The target is a phage tail protein from Nocardiaceae, possibly one domain of a longer chain. Tail proteins belong to the machinery that phages use to recognize and infect bacteria. The binder is a minibinder of 64 residues. Every structure and every binding outcome here is computed; nothing has been measured.

Target sequence: MSTPGWPLKYTMDVDGAPFEVRARYAVRGPLGNAYPAGVADLEIDIEGLRDAQALTVLGRRILADHPACRRVVLPVAAGDLVAIGHAEDAGFRYVVDVDVRGELSQITELSLMVLEPGWVTEIGRSQR
Starting binder sequence: RHYPLSRSPELTPTEMLRAADILRARGFVVRGRIRQEESGLRATIYQYGPSDDELFDEIVRAVQ

Folding the sequences together gives this model.
Amino acid sequence: MSTPGWPLKYTMDVDGAPFEVRARYAVRGPLGNAYPAGVADLEIDIEGLRDAQALTVLGRRILADHPACRRVVLPVAAGDLVAIGHAEDAGFRYVVDVDVRGELSQITELSLMVLEPGWVTEIGRSQR
Amino acid sequence: RHYPLSRSPELTPTEMLRAADILRARGFVVRGRIRQEESGLRATIYQYGPSDDELFDEIVRAVQ
């Protein structure tokens, strides 16, 4: 079974070269049945982006462009300590491991790394 | 080193995610897993603190 497409794109400069990152609402992708995804959660595919500062900028840009988004979700292979560390260096936090099952019963185990906006995790002006 | 809980309360995935967030904010090192089972999604928290009883009590408190 094919996964849904990636309708959202973000282009950014990384070391002077353009780099494209893709996004989709988690509920419309394979994660939608794997965890209790919020309707505005956005899954990203960073396509080998290895610059943690660039990933930080991207995550913050996505949150700014999508004010209802409570979580930017970066799935990584479970046990991939390099990918987990890269996401943590960019400000994402580990949340949960999930099993994603394809139609042919292949199970992929993913660790979900999540970036939340400041109003979710910090003091907003309405919260004292 | 890393010890699975010998027992864990029954949690929905939403309850588990909330409990894990609360426990991590208090300094516990916990992992969660959600599996797709025939009856729906099943969630567990594992990885230990100083004792299973302390972590068990904190999980129960966190989901209230």

The site on the target is built around a strand running from Y94 to D99. Greasy residues, V96 and V98, alternate with acidic ones, D97 and D99. Beside it lie Y35 and P36 in a loop, with N33 and A34 just before them. E109 and E116 add negative charge, while R93 adds positive charge.

The starting binder meets this site with helix 1 and strand 2. From the helix, P13 and L17 rest against target P36, and L17 also reaches V96. D21 pairs with target R93, while R24 lies along Y94 and V95 and hydrogen-bonds to the backbone of V95. From the strand, G32 and I34 make backbone hydrogen bonds to the target strand, I34 also buries its side chain among Y35, V96 and V98, and R33 forms salt bridges with D99 and E109. This design is the first reference, and each mutant is compared with the reference of its moment.

Annotation for L17->M: affinity-reducing by a large margin, as predicted. The reference stays as it is. L17 sits on helix 1 of the binder, against target P36 and V96. With M17 the model finds no binding pose it can trust, so there are no new contacts to read. Both side chains are greasy, so lost hydrophobicity is an unlikely cause; the different shape of methionine may be what fits poorly.

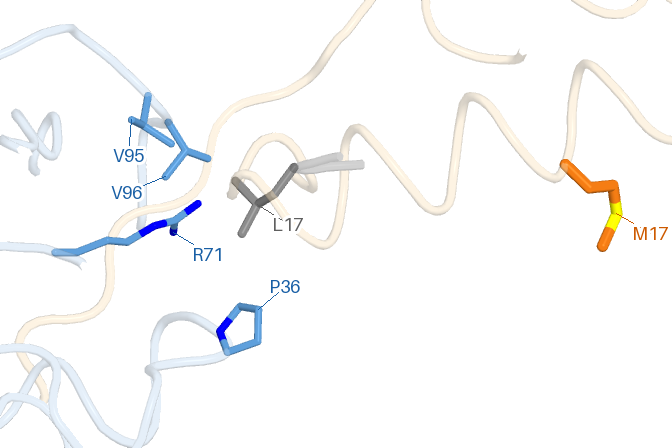
Close-up of L17->M, with the old side chain in gray, the new one in orange and target residues P36, R71, V95 and V96 in blue. Here and below, any dashes link polar atoms that lie close in one sampled model; the description keeps to bonds found in a majority of the models.

G32->A is a predicted loss for binding, a plain one, and the swap is not kept. G32 lies on binder strand 2, where its backbone bonds to target Y94 and D97. A32 keeps those bonds and even touches V96, and binder L41 gains contact with target A34 and Y35. Elsewhere, binder R24 loses its packing on V95 and I34 loses its backbone bond with D99. The added methyl group probably asks for room that the close pairing of strands does not offer.

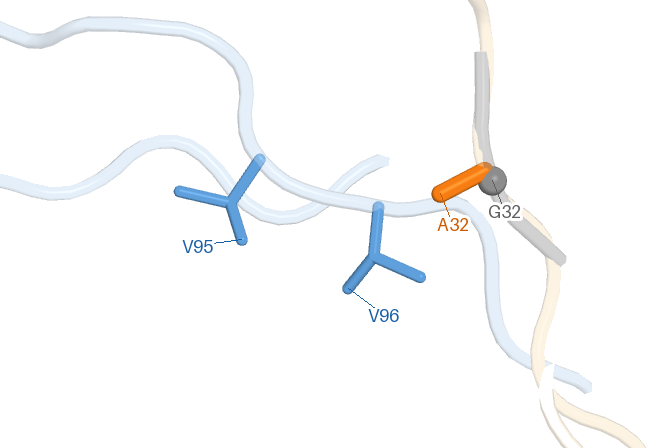
Close-up of G32->A beside target residues V95 and V96.

There is reason to expect that M16->L/D21->R makes binding to the target stronger, by a clear step. Both swaps are carried forward in a new reference. On binder helix 1, M16 only grazes target V96, whereas L16 rests on it properly. Further along the helix, D21 gives up its salt bridge with target R93, and R21 forms one with E116 instead. Better greasy contact and a new charge pair both suit the site, but the swaps come together, so neither can claim the gain.

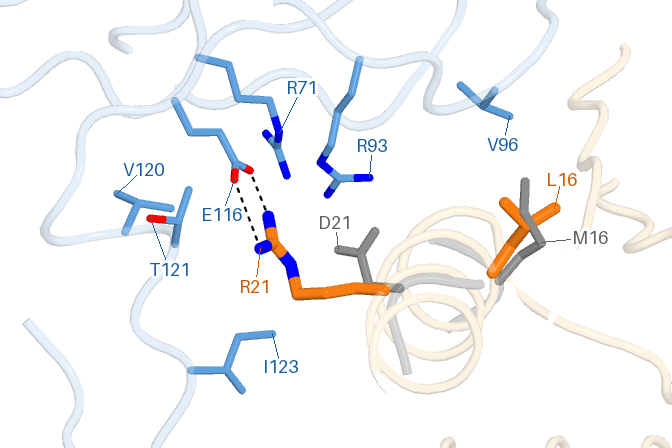
Close-up of M16->L/D21->R, with target residues R71, R93, V96, E116, V120, T121 and I123.

Annotation for P13->K: affinity-reducing in the prediction, and severely so. The reference is unchanged. P13, on binder helix 1, rests against target P36. With K13 the modelled complex has no dependable pose. A likely reason is that a charged, flexible lysine is a poor substitute for a compact, greasy residue facing a proline.

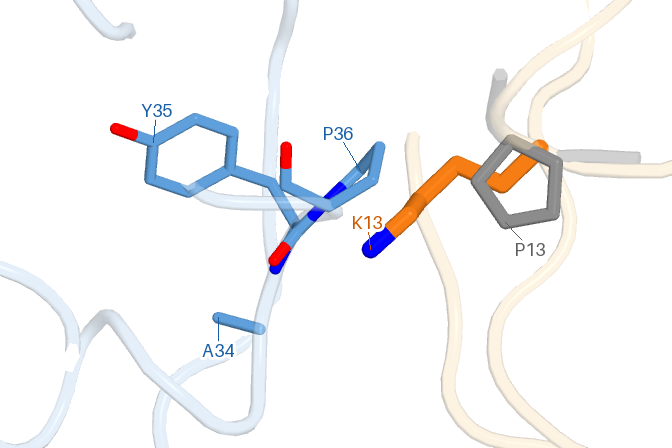
Close-up of P13->K, with target residues A34, Y35 and P36.

R24->W/R33->V is a loss for binding, predicted to be large, so neither swap is kept. In the reference, binder R24 lies on target Y94 and V95 and bonds to the backbone of V95, while R33 packs on D97 and E109 and makes salt bridges with D99 and E109. The mutant yields no reliable pose. Both swaps remove a positive charge, and neither V33 nor W24 can form the salt bridges R33 makes with the acidic residues. The pair does not reveal which swap does the harm.

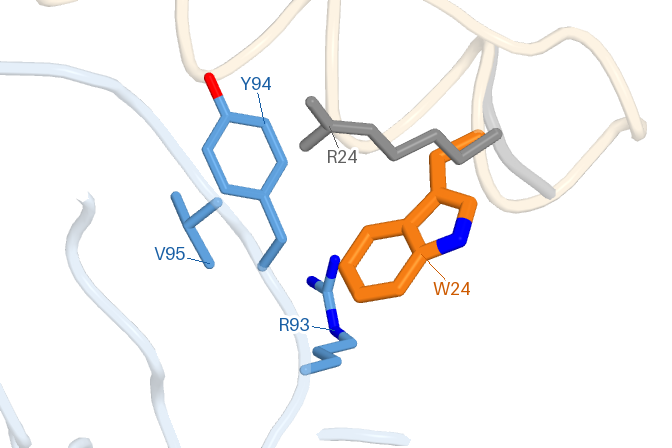
Close-up of R24->W, from the R24->W/R33->V mutant, with target residues R93, Y94 and V95.

There is reason to expect that Q36->R/L41->R makes binding to the target neither stronger nor weaker. The reference stays. Q36, on binder strand 2, bonds through its side chain to the backbone of target N33; R36 holds no lasting contact. On strand 3, L41 has only a light touch on N33, A34 and Y35, while R41 packs on N33 and bonds to its backbone. One polar contact with N33 seems to replace another, which would fit the even result.

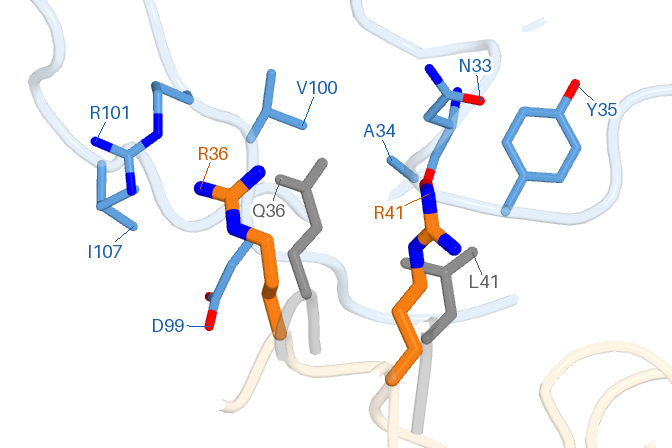
Close-up of Q36->R/L41->R, with target residues N33, A34, Y35, D99, V100, R101 and I107.

Annotation for R33->G: affinity-reducing, with a large predicted drop. The swap is set aside. R33 on binder strand 2 has the acidic contacts already described, with target D97, D99 and E109. G33 has no side chain to reach any of them, and the model gives no trustworthy pose. Lost charge is one possible cause; the extra flexibility that glycine brings to a strand is another.

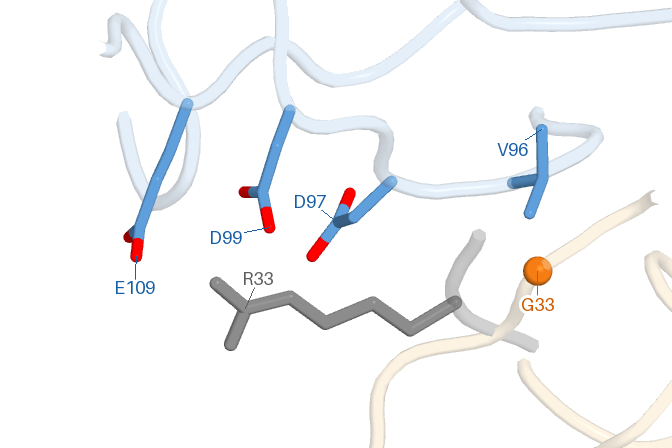
Close-up of R33->G, with target residues V96, D97, D99 and E109.

R24->N/R35->L is a predicted loss for binding, again a large one, and the reference does not change. Binder R24 covers target Y94 and V95 and bonds to the backbone of V95; R35, on strand 2, makes only slight contact with D99. No firm pose emerges for the mutant. Asparagine is much shorter than arginine, so N24 may not span the same surface, but the second swap leaves the blame uncertain.

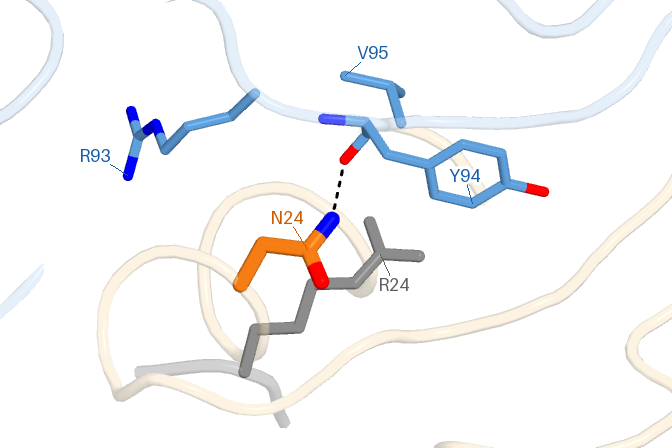
Close-up of R24->N, from the R24->N/R35->L mutant, with target residues R93, Y94 and V95.

There is reason to expect that I34->T makes binding to the target much weaker. The reference is retained. Binder I34 buries its side chain against target Y35 and V96 and bonds by its backbone to D97 and D99. T34 keeps the bond with D97, loses the one with D99, and gives up the greasy packing. Its side chain gains a hydrogen bond to the backbone of target A34. That polar contact probably does not repay the hydrophobic surface lost.

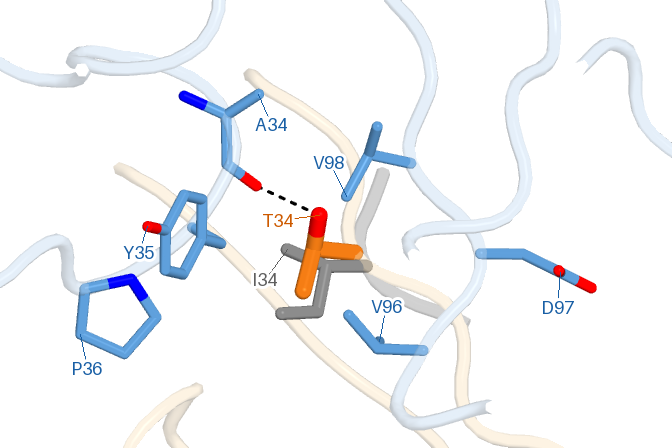
Close-up of I34->T, with target residues A34, Y35, P36, V96, D97 and V98.

Annotation for V30->Q: affinity-reducing, to a plain degree, by prediction. The swap is dropped. Both V30 and Q30, at the start of this stretch of binder strand 2, make only slight contact with target Y94. The changes appear elsewhere: binder R24 moves its side-chain bond from the backbone of V95 to that of Y94 and now packs on R93 rather than V95, and I34 loses its backbone bond with D99. The weakening may therefore be indirect, through these disturbed neighbors.

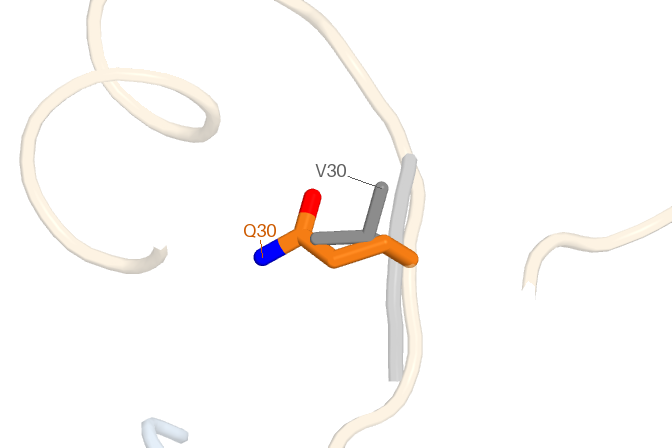
Close-up of V30->Q, with no target residue near enough to be drawn.

R33->A is binding-neutral in the prediction, and the reference stays in place. A33 loses the salt bridges with target D99 and E109 and only brushes V96 and D97. In return, binder R35 forms a salt bridge with D99, and Q36 packs on D99 and bonds to it through its backbone. A neighboring arginine may thus make up for the lost charge. Since alanine is tolerated where glycine is not, backbone flexibility looks like the likelier problem with G33.

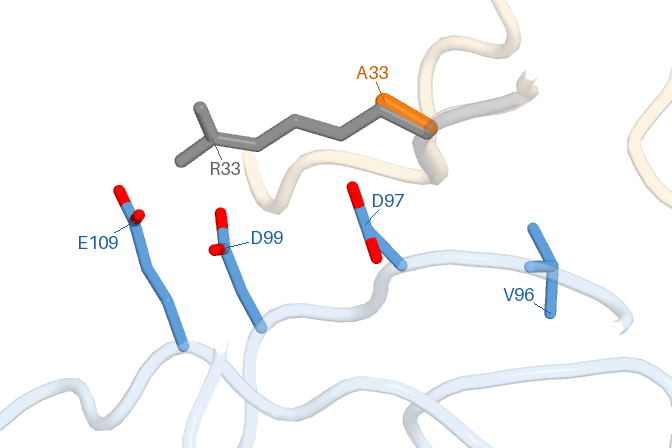
Close-up of R33->A, with target residues V96, D97, D99 and E109.

There is reason to expect that L16->K/Q36->G makes binding to the target far weaker. Neither swap is adopted. Binder L16 rests on target V96, and Q36 bonds to the backbone of N33. The mutant has no pose worth reading. A charged lysine is a poor match for V96, and glycine cannot make the side-chain bond of Q36, but the two effects cannot be separated here.

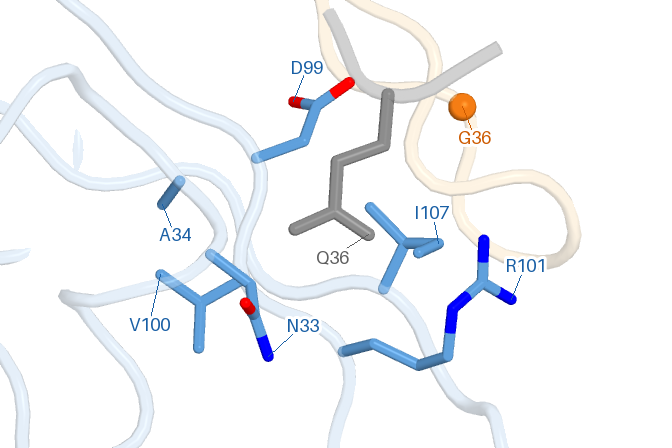
Close-up of Q36->G, from the L16->K/Q36->G mutant, with target residues N33, A34, D99, V100, R101 and I107.

Annotation for L17->I/R24->F: affinity-reducing, and predicted to be heavily so. The reference holds. Binder L17 covers target P36 and V96, and R24 covers Y94 and V95. Once more no credible pose appears. I17 stays greasy but has a different shape, and F24 loses both the charge and the hydrogen bond; either could matter.

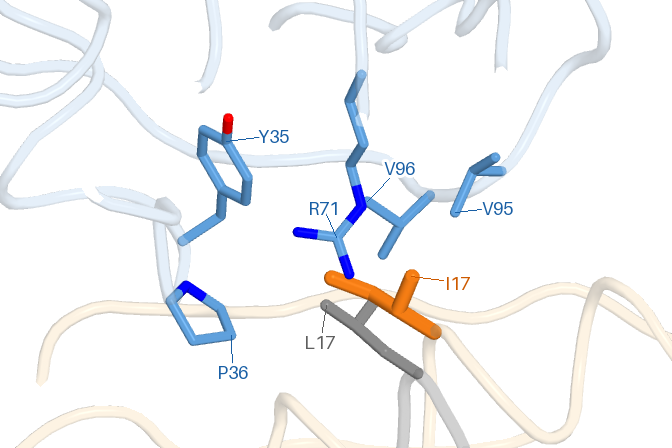
Close-up of L17->I, from the L17->I/R24->F mutant, with target residues Y35, P36, R71, V95 and V96.

R21->E/I34->M is predicted to be binding-neutral, so the reference is kept. E21 loses the salt bridge that R21 makes with target E116, as expected between two negative charges. M34 keeps the packing on Y35 and V96 and both backbone bonds, and adds P36. Binder L41 gains A34, while R24 loses its packing on V95. Methionine is still greasy, which may be why it holds this place where threonine does not.

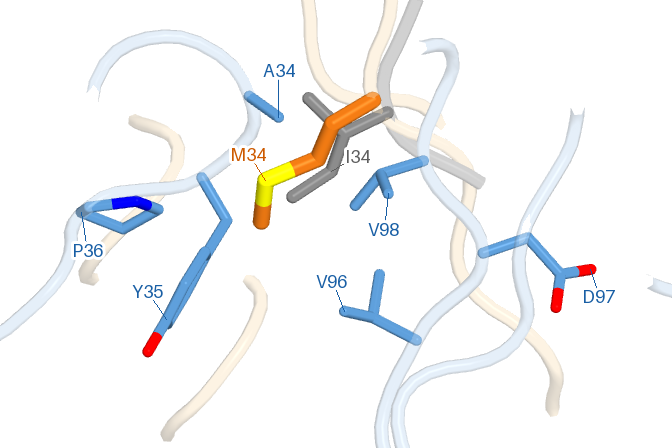
Close-up of I34->M, from the R21->E/I34->M mutant, with target residues A34, Y35, P36, V96, D97 and V98.

There is reason to expect that R31->A/E54->A makes binding to the target stronger, again by a clear step. Both swaps enter the new reference. On binder strand 2, R31 makes a salt bridge with target D97; A31 gives that up and packs on Y94, and binder I34 gains contact with V98. Position 54, on helix 2, has no lasting target contact before or after. More greasy contact may outweigh the lost charge pair, though E54->A could also contribute.

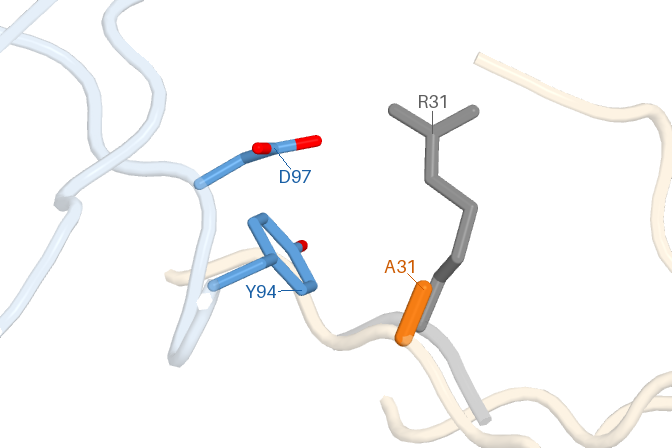
Close-up of R31->A, from the R31->A/E54->A mutant, with target residues Y94 and D97.

Annotation for R42->V: affinity-enhancing, a plain gain in the prediction. The swap is carried forward, giving a new reference. Residue 42 lies on binder strand 3 and has no steady target contact as either arginine or valine. The contacts therefore do not explain the gain.

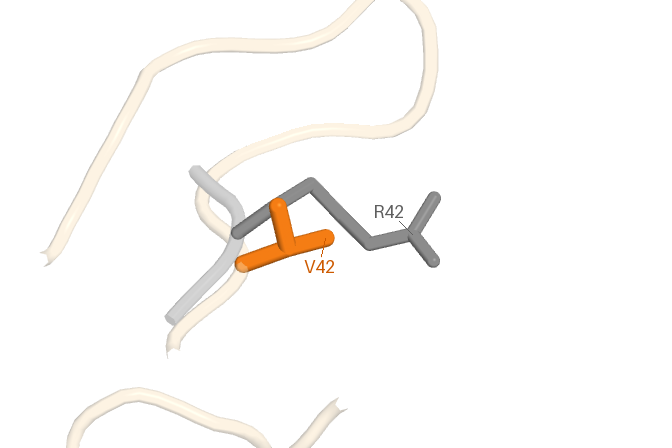
Close-up of R42->V, with no target residue near enough to be drawn.

R24->M is a loss for binding, and the predicted loss is large. The reference stays. Binder R24 packs on target Y94 and V95 and bonds to the backbone of V95. M24 is long and greasy but uncharged and unable to make that bond, and the model again offers no reliable pose. Here the swap stands alone, so position 24 itself is implicated, and the missing polar group is a reasonable suspect.

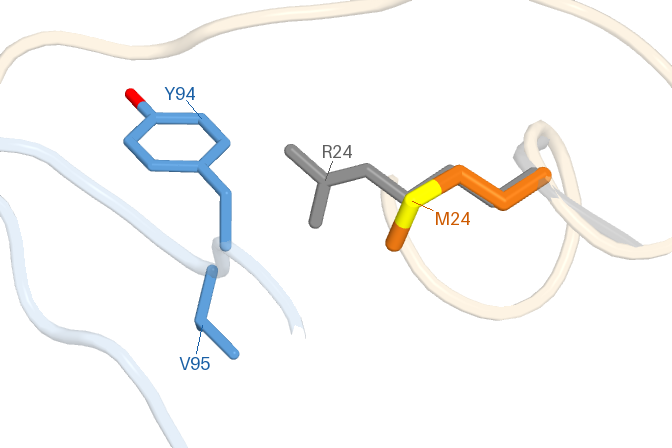
Close-up of R24->M, with target residues Y94 and V95.

The best design overall is the last reference, which carries M16->L, D21->R, R31->A, E54->A and R42->V. It is predicted to bind far better than the starting binder, in a pose the model holds with confidence.

Final binder sequence: RHYPLSRSPELTPTELLRAARILRARGFVVAGRIRQEESGLVATIYQYGPSDDALFDEIVRAVQ

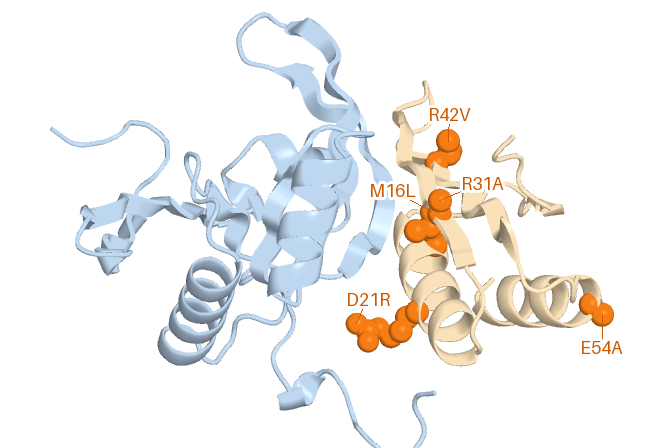
The whole final complex, with the target in pale blue, the binder in pale orange and the side chains that differ from the start as orange spheres.

What this target wants, as far as the predictions favor anything, is a greasy helix face beside a well-paired strand. On the helix, P13 and L17 belong against P36, with L17 also on V96. Lysine at 13 and methionine at 17 are each heavily penalized alone, so hydrophobicity is not enough at 17; shape seems to count. Leucine at 16 suits V96, though its gain arrives with D21->R and the failure of lysine there with Q36->G. R21 can pair with E116, but that bridge looks dispensable, since glutamate is tolerated alongside I34->M.

Arginine is the safest choice at 24, where it combines contact with Y94 and V95 and a side-chain bond to the V95 backbone. Methionine fails there alone, and W, N and F fail in company.

On the strand, keep glycine at 32 and a greasy residue at 34: isoleucine works, methionine appears acceptable, and threonine is costly. Small A31 against Y94 looks favorable, with E54->A sharing the credit. At 33, arginine suits the acidic D99 and E109, yet alanine does as well; glycine is the one to avoid. Glutamine at 30 is also disfavored, despite its slight contact. Finally, R42->V is a reminder that a swap away from the interface can improve a prediction for reasons the contacts do not show.